Fitting an antibody to a charged and greasy lectin surface

Arginine and lysine pose an awkward problem for a binder: their charged tips invite an acidic partner, while their long hydrocarbon stems can accept a greasy one. This site, on a ricin B lectin domain-containing protein from Fibularhizoctonia psychrophila, presented both residues in loops, alongside acidic and hydrophobic side chains.

Target sequence: MSLPSGYYLIKHQRSNKNVSRYRIEDKSLNPKRVLVLPDSTDSYDDPVWIIESSGDGNYHFTNRGGAASVINGNIYCNILRSEGNDVWQVKPGPGPNVFQITNSEGLNWSVNNTDDYSQIATSPSPDFFVITPCQE

Starting antibody Fv: VH: DVQLKQSGSSLVQPSQSLSVTCTVSGFSLLIYALHWVRQSPGKGLEWLGVIKYNSKAIYNAAFISRLSITKDNSKSQVFFKMNSLQARDTAIYYCARLGPILGLGQSSHYWGQGTSVTVSS VL: DIQVTQTPSSLSASLGGKVTITCKTSQDVIDELAWYQHKPGKGPRLLIHYADILAPGIPSRFSGSGSGRDYSFSISNLEPEDIATYYCLQIFSKPTFGGGTKLEIK

Backbone model:
Amino acid sequence: MSLPSGYYLIKHQRSNKNVSRYRIEDKSLNPKRVLVLPDSTDSYDDPVWIIESSGDGNYHFTNRGGAASVINGNIYCNILRSEGNDVWQVKPGPGPNVFQITNSEGLNWSVNNTDDYSQIATSPSPDFFVITPCQE
Amino acid sequence: DVQLKQSGSSLVQPSQSLSVTCTVSGFSLLIYALHWVRQSPGKGLEWLGVIKYNSKAIYNAAFISRLSITKDNSKSQVFFKMNSLQARDTAIYYCARLGPILGLGQSSHYWGQGTSVTVSS
Amino acid sequence: DIQVTQTPSSLSASLGGKVTITCKTSQDVIDELAWYQHKPGKGPRLLIHYADILAPGIPSRFSGSGSGRDYSFSISNLEPEDIATYYCLQIFSKPTFGGGTKLEIK
């Protein structure tokens, strides 16, 4: 099953926490952490991911202009778009709109620590994310 | 390139409603929130409200009882409506994108051209 | 809601001089504070965002600083086109403008 290219929200299924960059980041152009976040109504930033299919089951995930990439075993949004591990596949998970997000090396997006503001890591073990289209 | 184009100026009778449409290009309302701000003589700049990516609106408490912000994502349009206008509501009304701040040397804040609204006394 | 107190409400300064304007917020806004220039008949012009980052095309004689609840904005080497009203804006929560500072050059 494929995702159409479009605009999406991502939550970590087990913890039910939002997955995105946080509005409070360092002011550099270094890669930005992708975190689990509490449900918050006090942010006016957009948590929306752009998920783009390149065909053949490959995807790019972009949040606030940065492409989701693996750096030292963790998920970052890379602002400067350097060469890297920014190609993803999605596999169906247990339930509607639930997916495993993986790469060609068999590393999955994984929430090892579900505390608020913990960074998404990678793992050979599956973890699951709810990916829902932004709709009116 | 990012543009915010507003509908034109109005002369409004007291107790009537103001409607302003902001049409955006160069970005998606599915990603970016759009704010409304007014500049009144002697009172300066006042934030009025915002409509977010998910079509939820948040309003300045002073205006919440008479203000409605909605949008049509497919038309890239945001609709501002304010009821029960009085002379003190005479102002220039702006739509604006006020973030996010990216630190990439790009402007993160963009403004419409403004809509001049006069409420006859 | 966050209260923003901007001081002073007006300033007079000489060409080539320096002015400083401050904004205090009722709670920490985590550098989500901007500085705007507003002139009659024109829309607001962003000068500084994220407390201390110059907007594109803004000369370096404009600067911002501060953190937490205390923010400052300065203009050095004042020029005649700097005659304007200046506002801070916090966008951490429901945006709130400061009361403004009217700058005159004598």

All structures and binding outcomes here were computed, not measured. H: and L: mark the antibody's heavy and light chains, each numbered sequentially, and unprefixed residues belong to the target. A script made each trial's changes to the parent sequence, the best design up to that point.

1. The opening trial combined H:p.Tyr32Ile, H:p.Tyr53Glu and L:p.Ser93Gly. H:Tyr53, in CDR-H2, had rested against Leu9, Pro47 and Val48, while H:Tyr32 grazed Asp46 and L:Ser93 grazed Tyr44. Predicted binding was weaker, and the parent sequence stayed. No reliable pose emerged, so the new contacts were unknown. Putting a charge against that hydrophobic patch may have been costly, but no change was isolated.

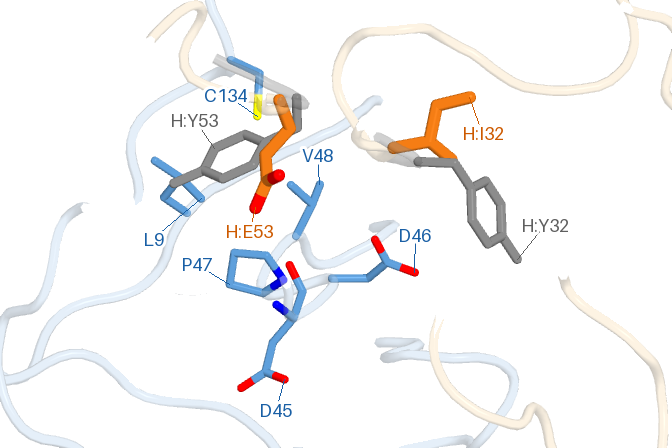
H:p.Tyr53Glu and H:p.Tyr32Ile near Leu9, Asp46, Pro47 and Val48, with old side chains gray, new ones orange and target residues blue. In every panel, a dashed line is a polar contact in that particular model; the text goes by what most predictions agree on, which may be fewer bonds.

2. Next came H:p.Ile31Met, H:p.Tyr32Phe and H:p.Pro100Leu. In CDR-H1, H:Ile31 had packed against Tyr7, Val48 and Ile50, and H:Tyr32 had brushed Asp46; in CDR-H3, H:Pro100 had touched Arg64. The variant gained predicted affinity and became the parent sequence. H:Met31 kept the same partners, while the other new residues made no steady contact. Flexible methionine may have fitted the patch better, though the credit could not be divided.

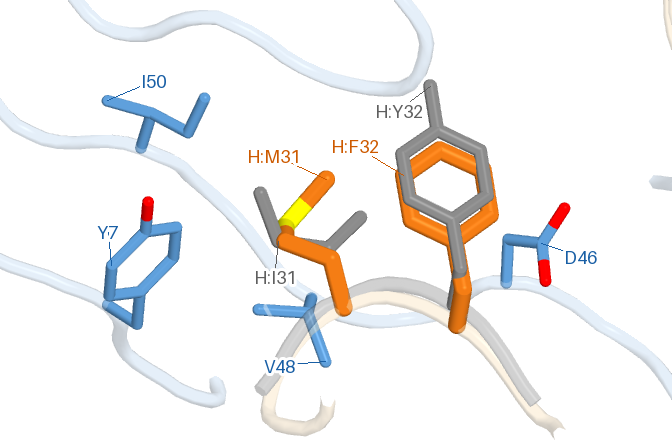
H:p.Ile31Met and H:p.Tyr32Phe with Tyr7, Asp46, Val48 and Ile50.

3. L:p.Ile30Lys, L:p.Tyr50Phe and L:p.Ala51Tyr were tried together. L:Ile30 had leaned on Ile24. In CDR-L2, L:Tyr50 had packed on Lys27 and hydrogen-bonded with it and the Glu25 backbone, while L:Ala51 skimmed Lys27. Adding these changes greatly loosened the modelled grip, and they were dropped. Packing at those positions survived, but the hydrogen bonds vanished, as did the L:Asp31 salt bridge to Lys27. Disrupting this polar network plausibly contributed.

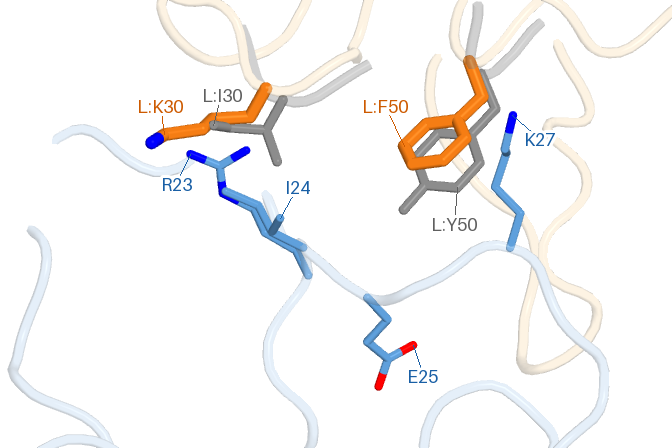
L:p.Tyr50Phe and L:p.Ile30Lys with Arg23, Ile24, Glu25 and Lys27.

4. This trial joined H:p.Tyr53Met, L:p.Ile30Leu and L:p.Ser93Asp. The old residues had met the Leu9, Pro47 and Val48 patch, Ile24 and, faintly, Tyr44, respectively. Binding was predicted to be far weaker, so the parent sequence remained. H:Met53 kept Val48 but traded Leu9 and Pro47 for Asp45 and Asp46, and H:Leu30 lost Tyr7. The patch may have needed a broad ring, although both trials that removed it also altered L:Ser93.

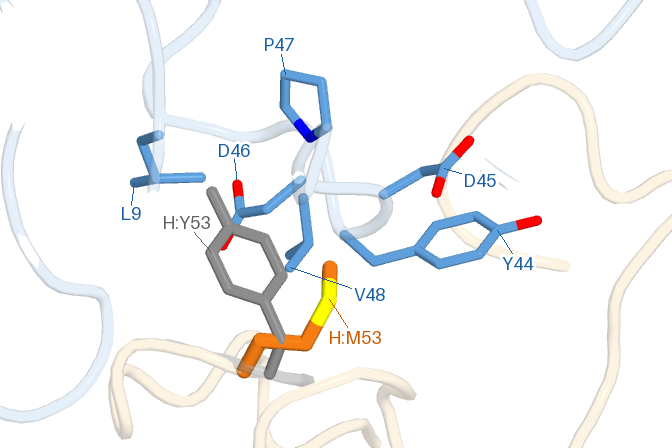
H:p.Tyr53Met with Leu9, Asp45, Asp46, Pro47 and Val48.

5. L:p.Ile30His alone replaced the CDR-L1 residue lying against Ile24. The variant gained computed affinity and was carried forward. Histidine still touched Ile24, and L:Phe92 now packed there too, while L:Ile53 lost Lys27. The flat imidazole may have let the two rings share Ile24.

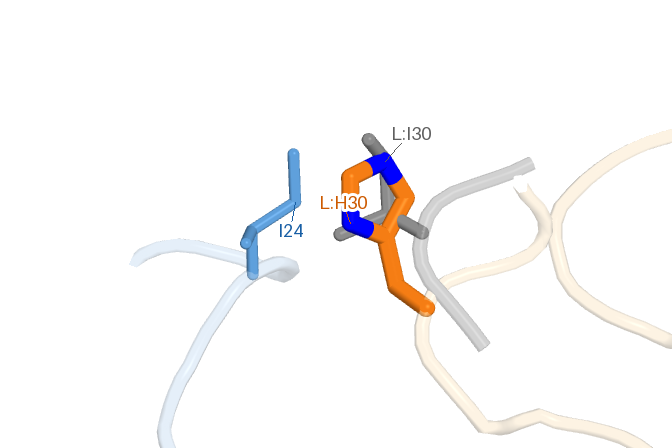
L:p.Ile30His beside Ile24.

6. H:p.Leu30Ile swapped isomers at a CDR-H1 position touching Tyr7. It left the predicted grip about the same and was not kept. Isoleucine reached both Tyr7 and Cys134, suggesting that either hydrophobic shape could serve here.

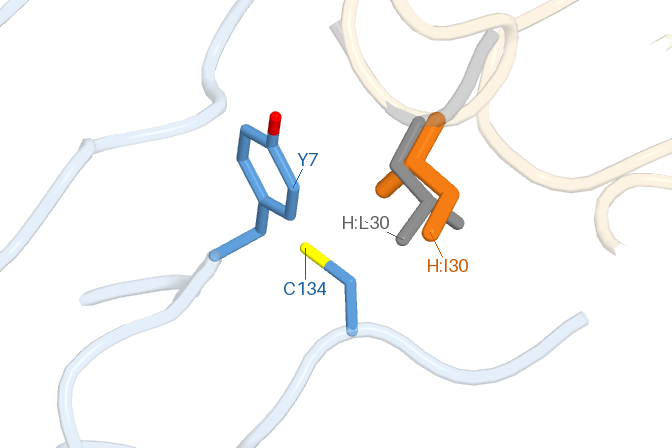
H:p.Leu30Ile with Tyr7 and Cys134.

7. L:p.Phe92Val shrank the CDR-L3 side chain that packed on Ile24. Modelled binding was weaker, and phenylalanine stayed. Valine lost Ile24 and only grazed Arg23, probably because it lacked the ring's reach.

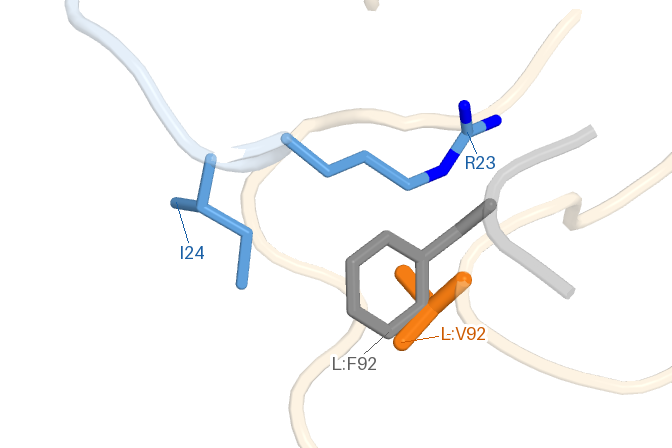
L:p.Phe92Val with Arg23 and Ile24.

8. H:p.Leu30Asn, H:p.Leu100Phe and H:p.Leu104Tyr replaced three leucines. The first had packed on Tyr7, the second had brushed Arg64, and the third had brushed Leu29 and Leu80. The variant lost predicted affinity and was set aside. H:Asn30 still met Tyr7, H:Phe100 still grazed Arg64, and H:Tyr104 packed on Gly65 and hydrogen-bonded to its backbone. These contacts did not explain the loss, though a polar amide may have suited Tyr7 poorly.

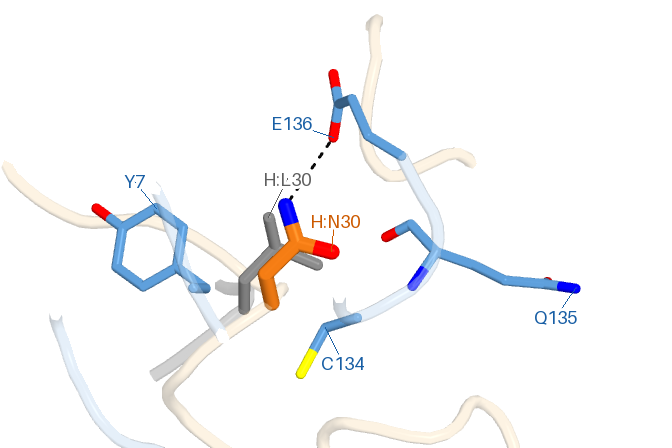
H:p.Leu30Asn with Tyr7, Cys134 and Gln135.

9. L:p.Asp52Tyr replaced a CDR-L2 acid that had formed a salt bridge with Lys27. The substitution loosened the computed grip, so aspartate remained. Tyrosine packed against the lysine, but that apparently could not repay the lost charge pairing.

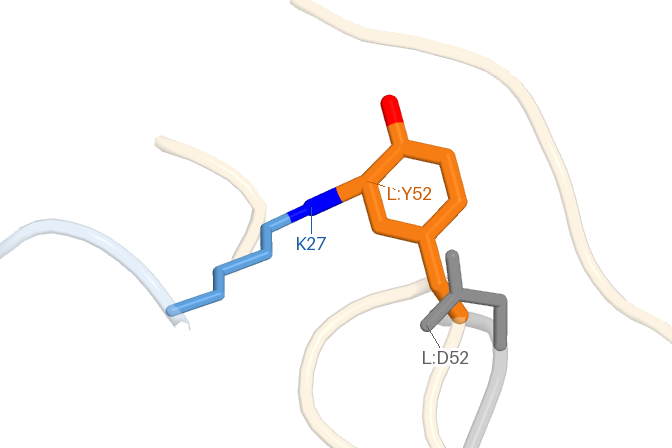
L:p.Asp52Tyr beside Lys27.

10. H:p.Leu100Glu came with L:p.Asp31Ser and L:p.Tyr50Asp. H:Leu100 had skimmed Arg64, L:Asp31 had paired with the charge of Lys27, and L:Tyr50 had packed on that lysine and made a backbone hydrogen bond with it. Predicted binding was weaker, and the parent sequence stood. H:Glu100 and L:Ser31 found no steady partner, while L:Asp50 touched Lys27 without a salt bridge or hydrogen bond. An acid near the lysine seemed insufficient without the proper geometry.

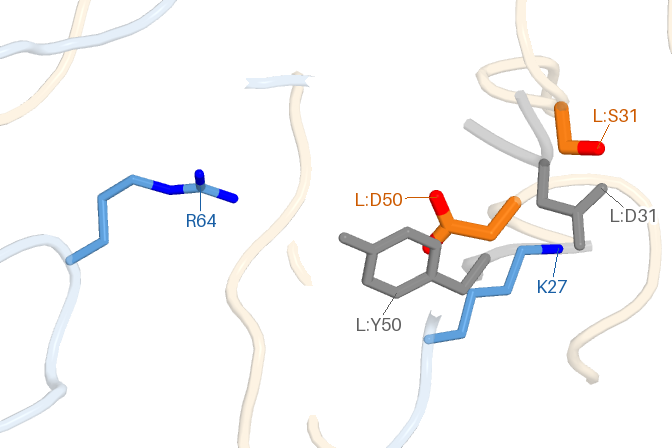
L:p.Tyr50Asp and L:p.Asp31Ser with Lys27 and Arg64.

11. L:p.Glu32Leu replaced the CDR-L1 acid that had made a salt bridge with Arg23. The variant gained modelled affinity and became the parent sequence. Leucine packed against Arg23, and L:Ile53 regained Lys27. Burying a carboxylate means stripping away water, so nonpolar contact with this arginine may have been the better bargain.

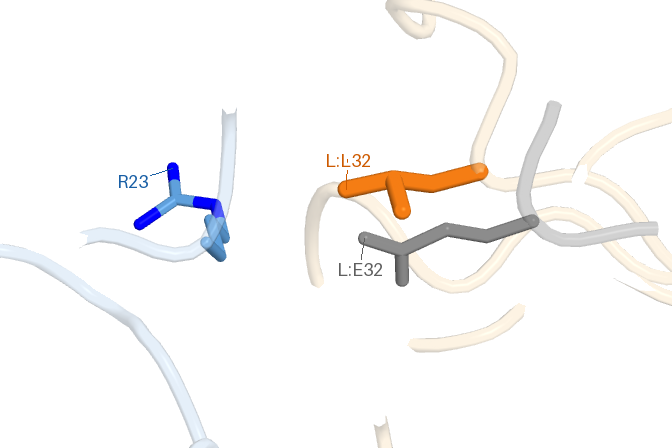
L:p.Glu32Leu beside Arg23.

12. H:p.Met31Pro accompanied two reversions, H:p.Leu100Pro and L:p.His30Ile. H:Met31 had covered Tyr7, Val48 and Ile50, and L:His30 had touched Ile24. By now H:Leu100 packed on Arg23 and Arg64, with a backbone hydrogen bond to the latter. The combination loosened the predicted grip and was discarded. H:Pro31 missed Ile50, H:Pro100 had no steady contact, and although L:Ile30 kept Ile24, L:Phe92 lost it. Any of these losses could have mattered.

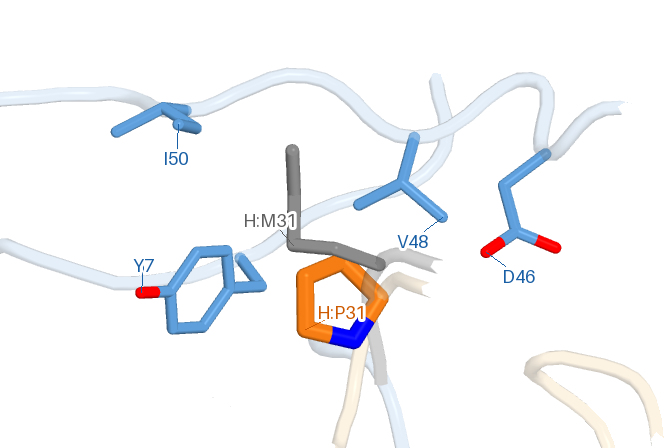
H:p.Met31Pro with Tyr7, Val48 and Ile50.

13. H:p.Phe32Lys altered a CDR-H1 residue with no steady target contact. Computed binding was about the same, and the parent sequence was retained. Lysine touched Asp46 without forming a salt bridge, H:Val50 picked up Tyr44, and H:Leu30 lost Gln135. The position appeared tolerant.

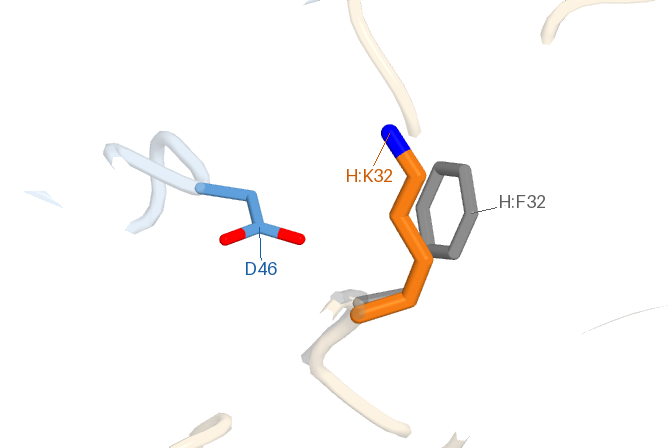
H:p.Phe32Lys beside Asp46.

14. L:p.Ile91Val trimmed a CDR-L3 residue that also lacked a steady partner. The variant roughly kept its predicted affinity and was not adopted. Valine made a backbone hydrogen bond with Tyr44, and H:Asn73 bonded to Glu136, while H:Leu30 lost Gln135. The gains and loss may simply have been minor.

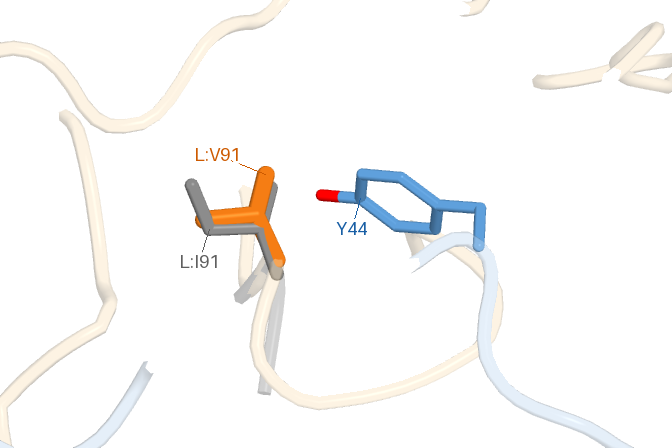
L:p.Ile91Val near Tyr44.

15. H:p.His35Arg, H:p.Leu98Phe and L:p.Ser93His each enlarged a side chain. Neither heavy-chain residue had steadily touched the target, and L:Ser93 had only brushed Tyr44. Together they loosened the modelled grip and were rejected. H:Arg35 packed on Tyr44, L:His93 made a backbone hydrogen bond with it, and H:Phe98 found no partner. L:Asp31 lost its packing on Lys27, but the contacts offered no clear explanation.

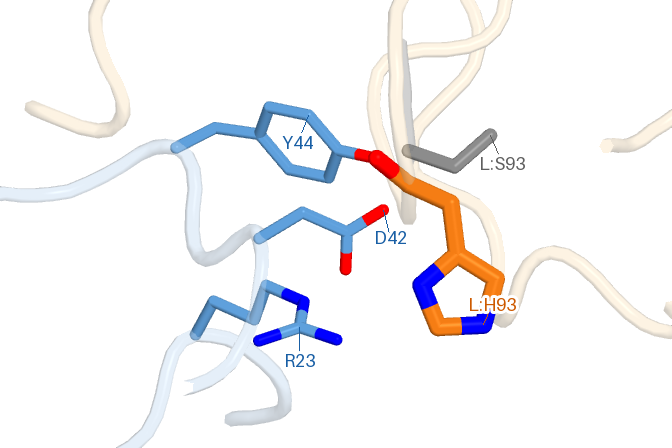
L:p.Ser93His with Arg23, Asp42 and Tyr44.

16. L:p.Asp52Tyr was tried again, now in a parent sequence carrying L:Leu32, where the aspartate still paired with Lys27. Predicted binding was again weaker, and the change was dropped. Tyrosine packed on Lys27, L:Tyr50 lost its backbone hydrogen bond there, and H:Asp72 came close to the like-charged Glu136. The repeat supported the inference that this salt bridge mattered.

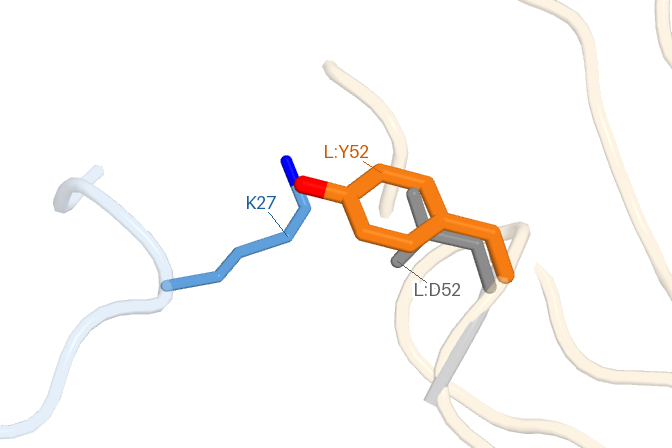
L:p.Asp52Tyr with Lys27.

The best design came from trial 11 and carried H:p.Ile31Met, H:p.Tyr32Phe, H:p.Pro100Leu, L:p.Ile30His and L:p.Glu32Leu. It was predicted to bind far better than the starting antibody, with a confidently modelled interface.

Final antibody Fv: VH: DVQLKQSGSSLVQPSQSLSVTCTVSGFSLLMFALHWVRQSPGKGLEWLGVIKYNSKAIYNAAFISRLSITKDNSKSQVFFKMNSLQARDTAIYYCARLGLILGLGQSSHYWGQGTSVTVSS VL: DIQVTQTPSSLSASLGGKVTITCKTSQDVHDLLAWYQHKPGKGPRLLIHYADILAPGIPSRFSGSGSGRDYSFSISNLEPEDIATYYCLQIFSKPTFGGGTKLEIK

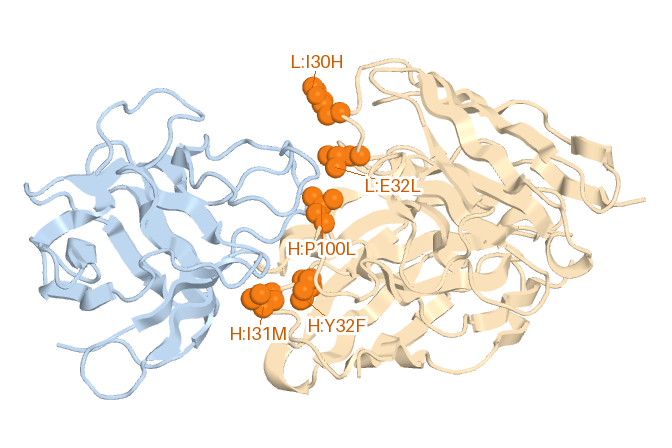
The whole final complex, with the target pale blue, the binder pale orange and side chains that differ from the start as orange spheres.

The predictions favored different treatment for the target's basic residues. Lys27 was best served by charge, with L:Asp52 the clearest case, supported by L:Asp31 and the ring of L:Tyr50. Arg23 preferred nonpolar L:Leu32 to an acid, and the best design also laid H:Leu100 against it and Arg64. Neighboring Ile24 was best covered by the rings of L:His30 and L:Phe92.

On the hydrophobic patch, the predictions favored leucine or isoleucine at H:30 against Tyr7, H:Met31 across Tyr7, Val48 and Ile50, and H:Tyr53 over Leu9, Pro47 and Val48, although the last two preferences rested on combined changes. They argued against shrinking L:Phe92 or exchanging the charge of L:Asp52 for bulk and, less certainly, against disturbing L:Tyr50, H:Tyr53 or L:Ser93. Extra contacts with Tyr44 or Asp46 brought no predicted benefit in the variants tried.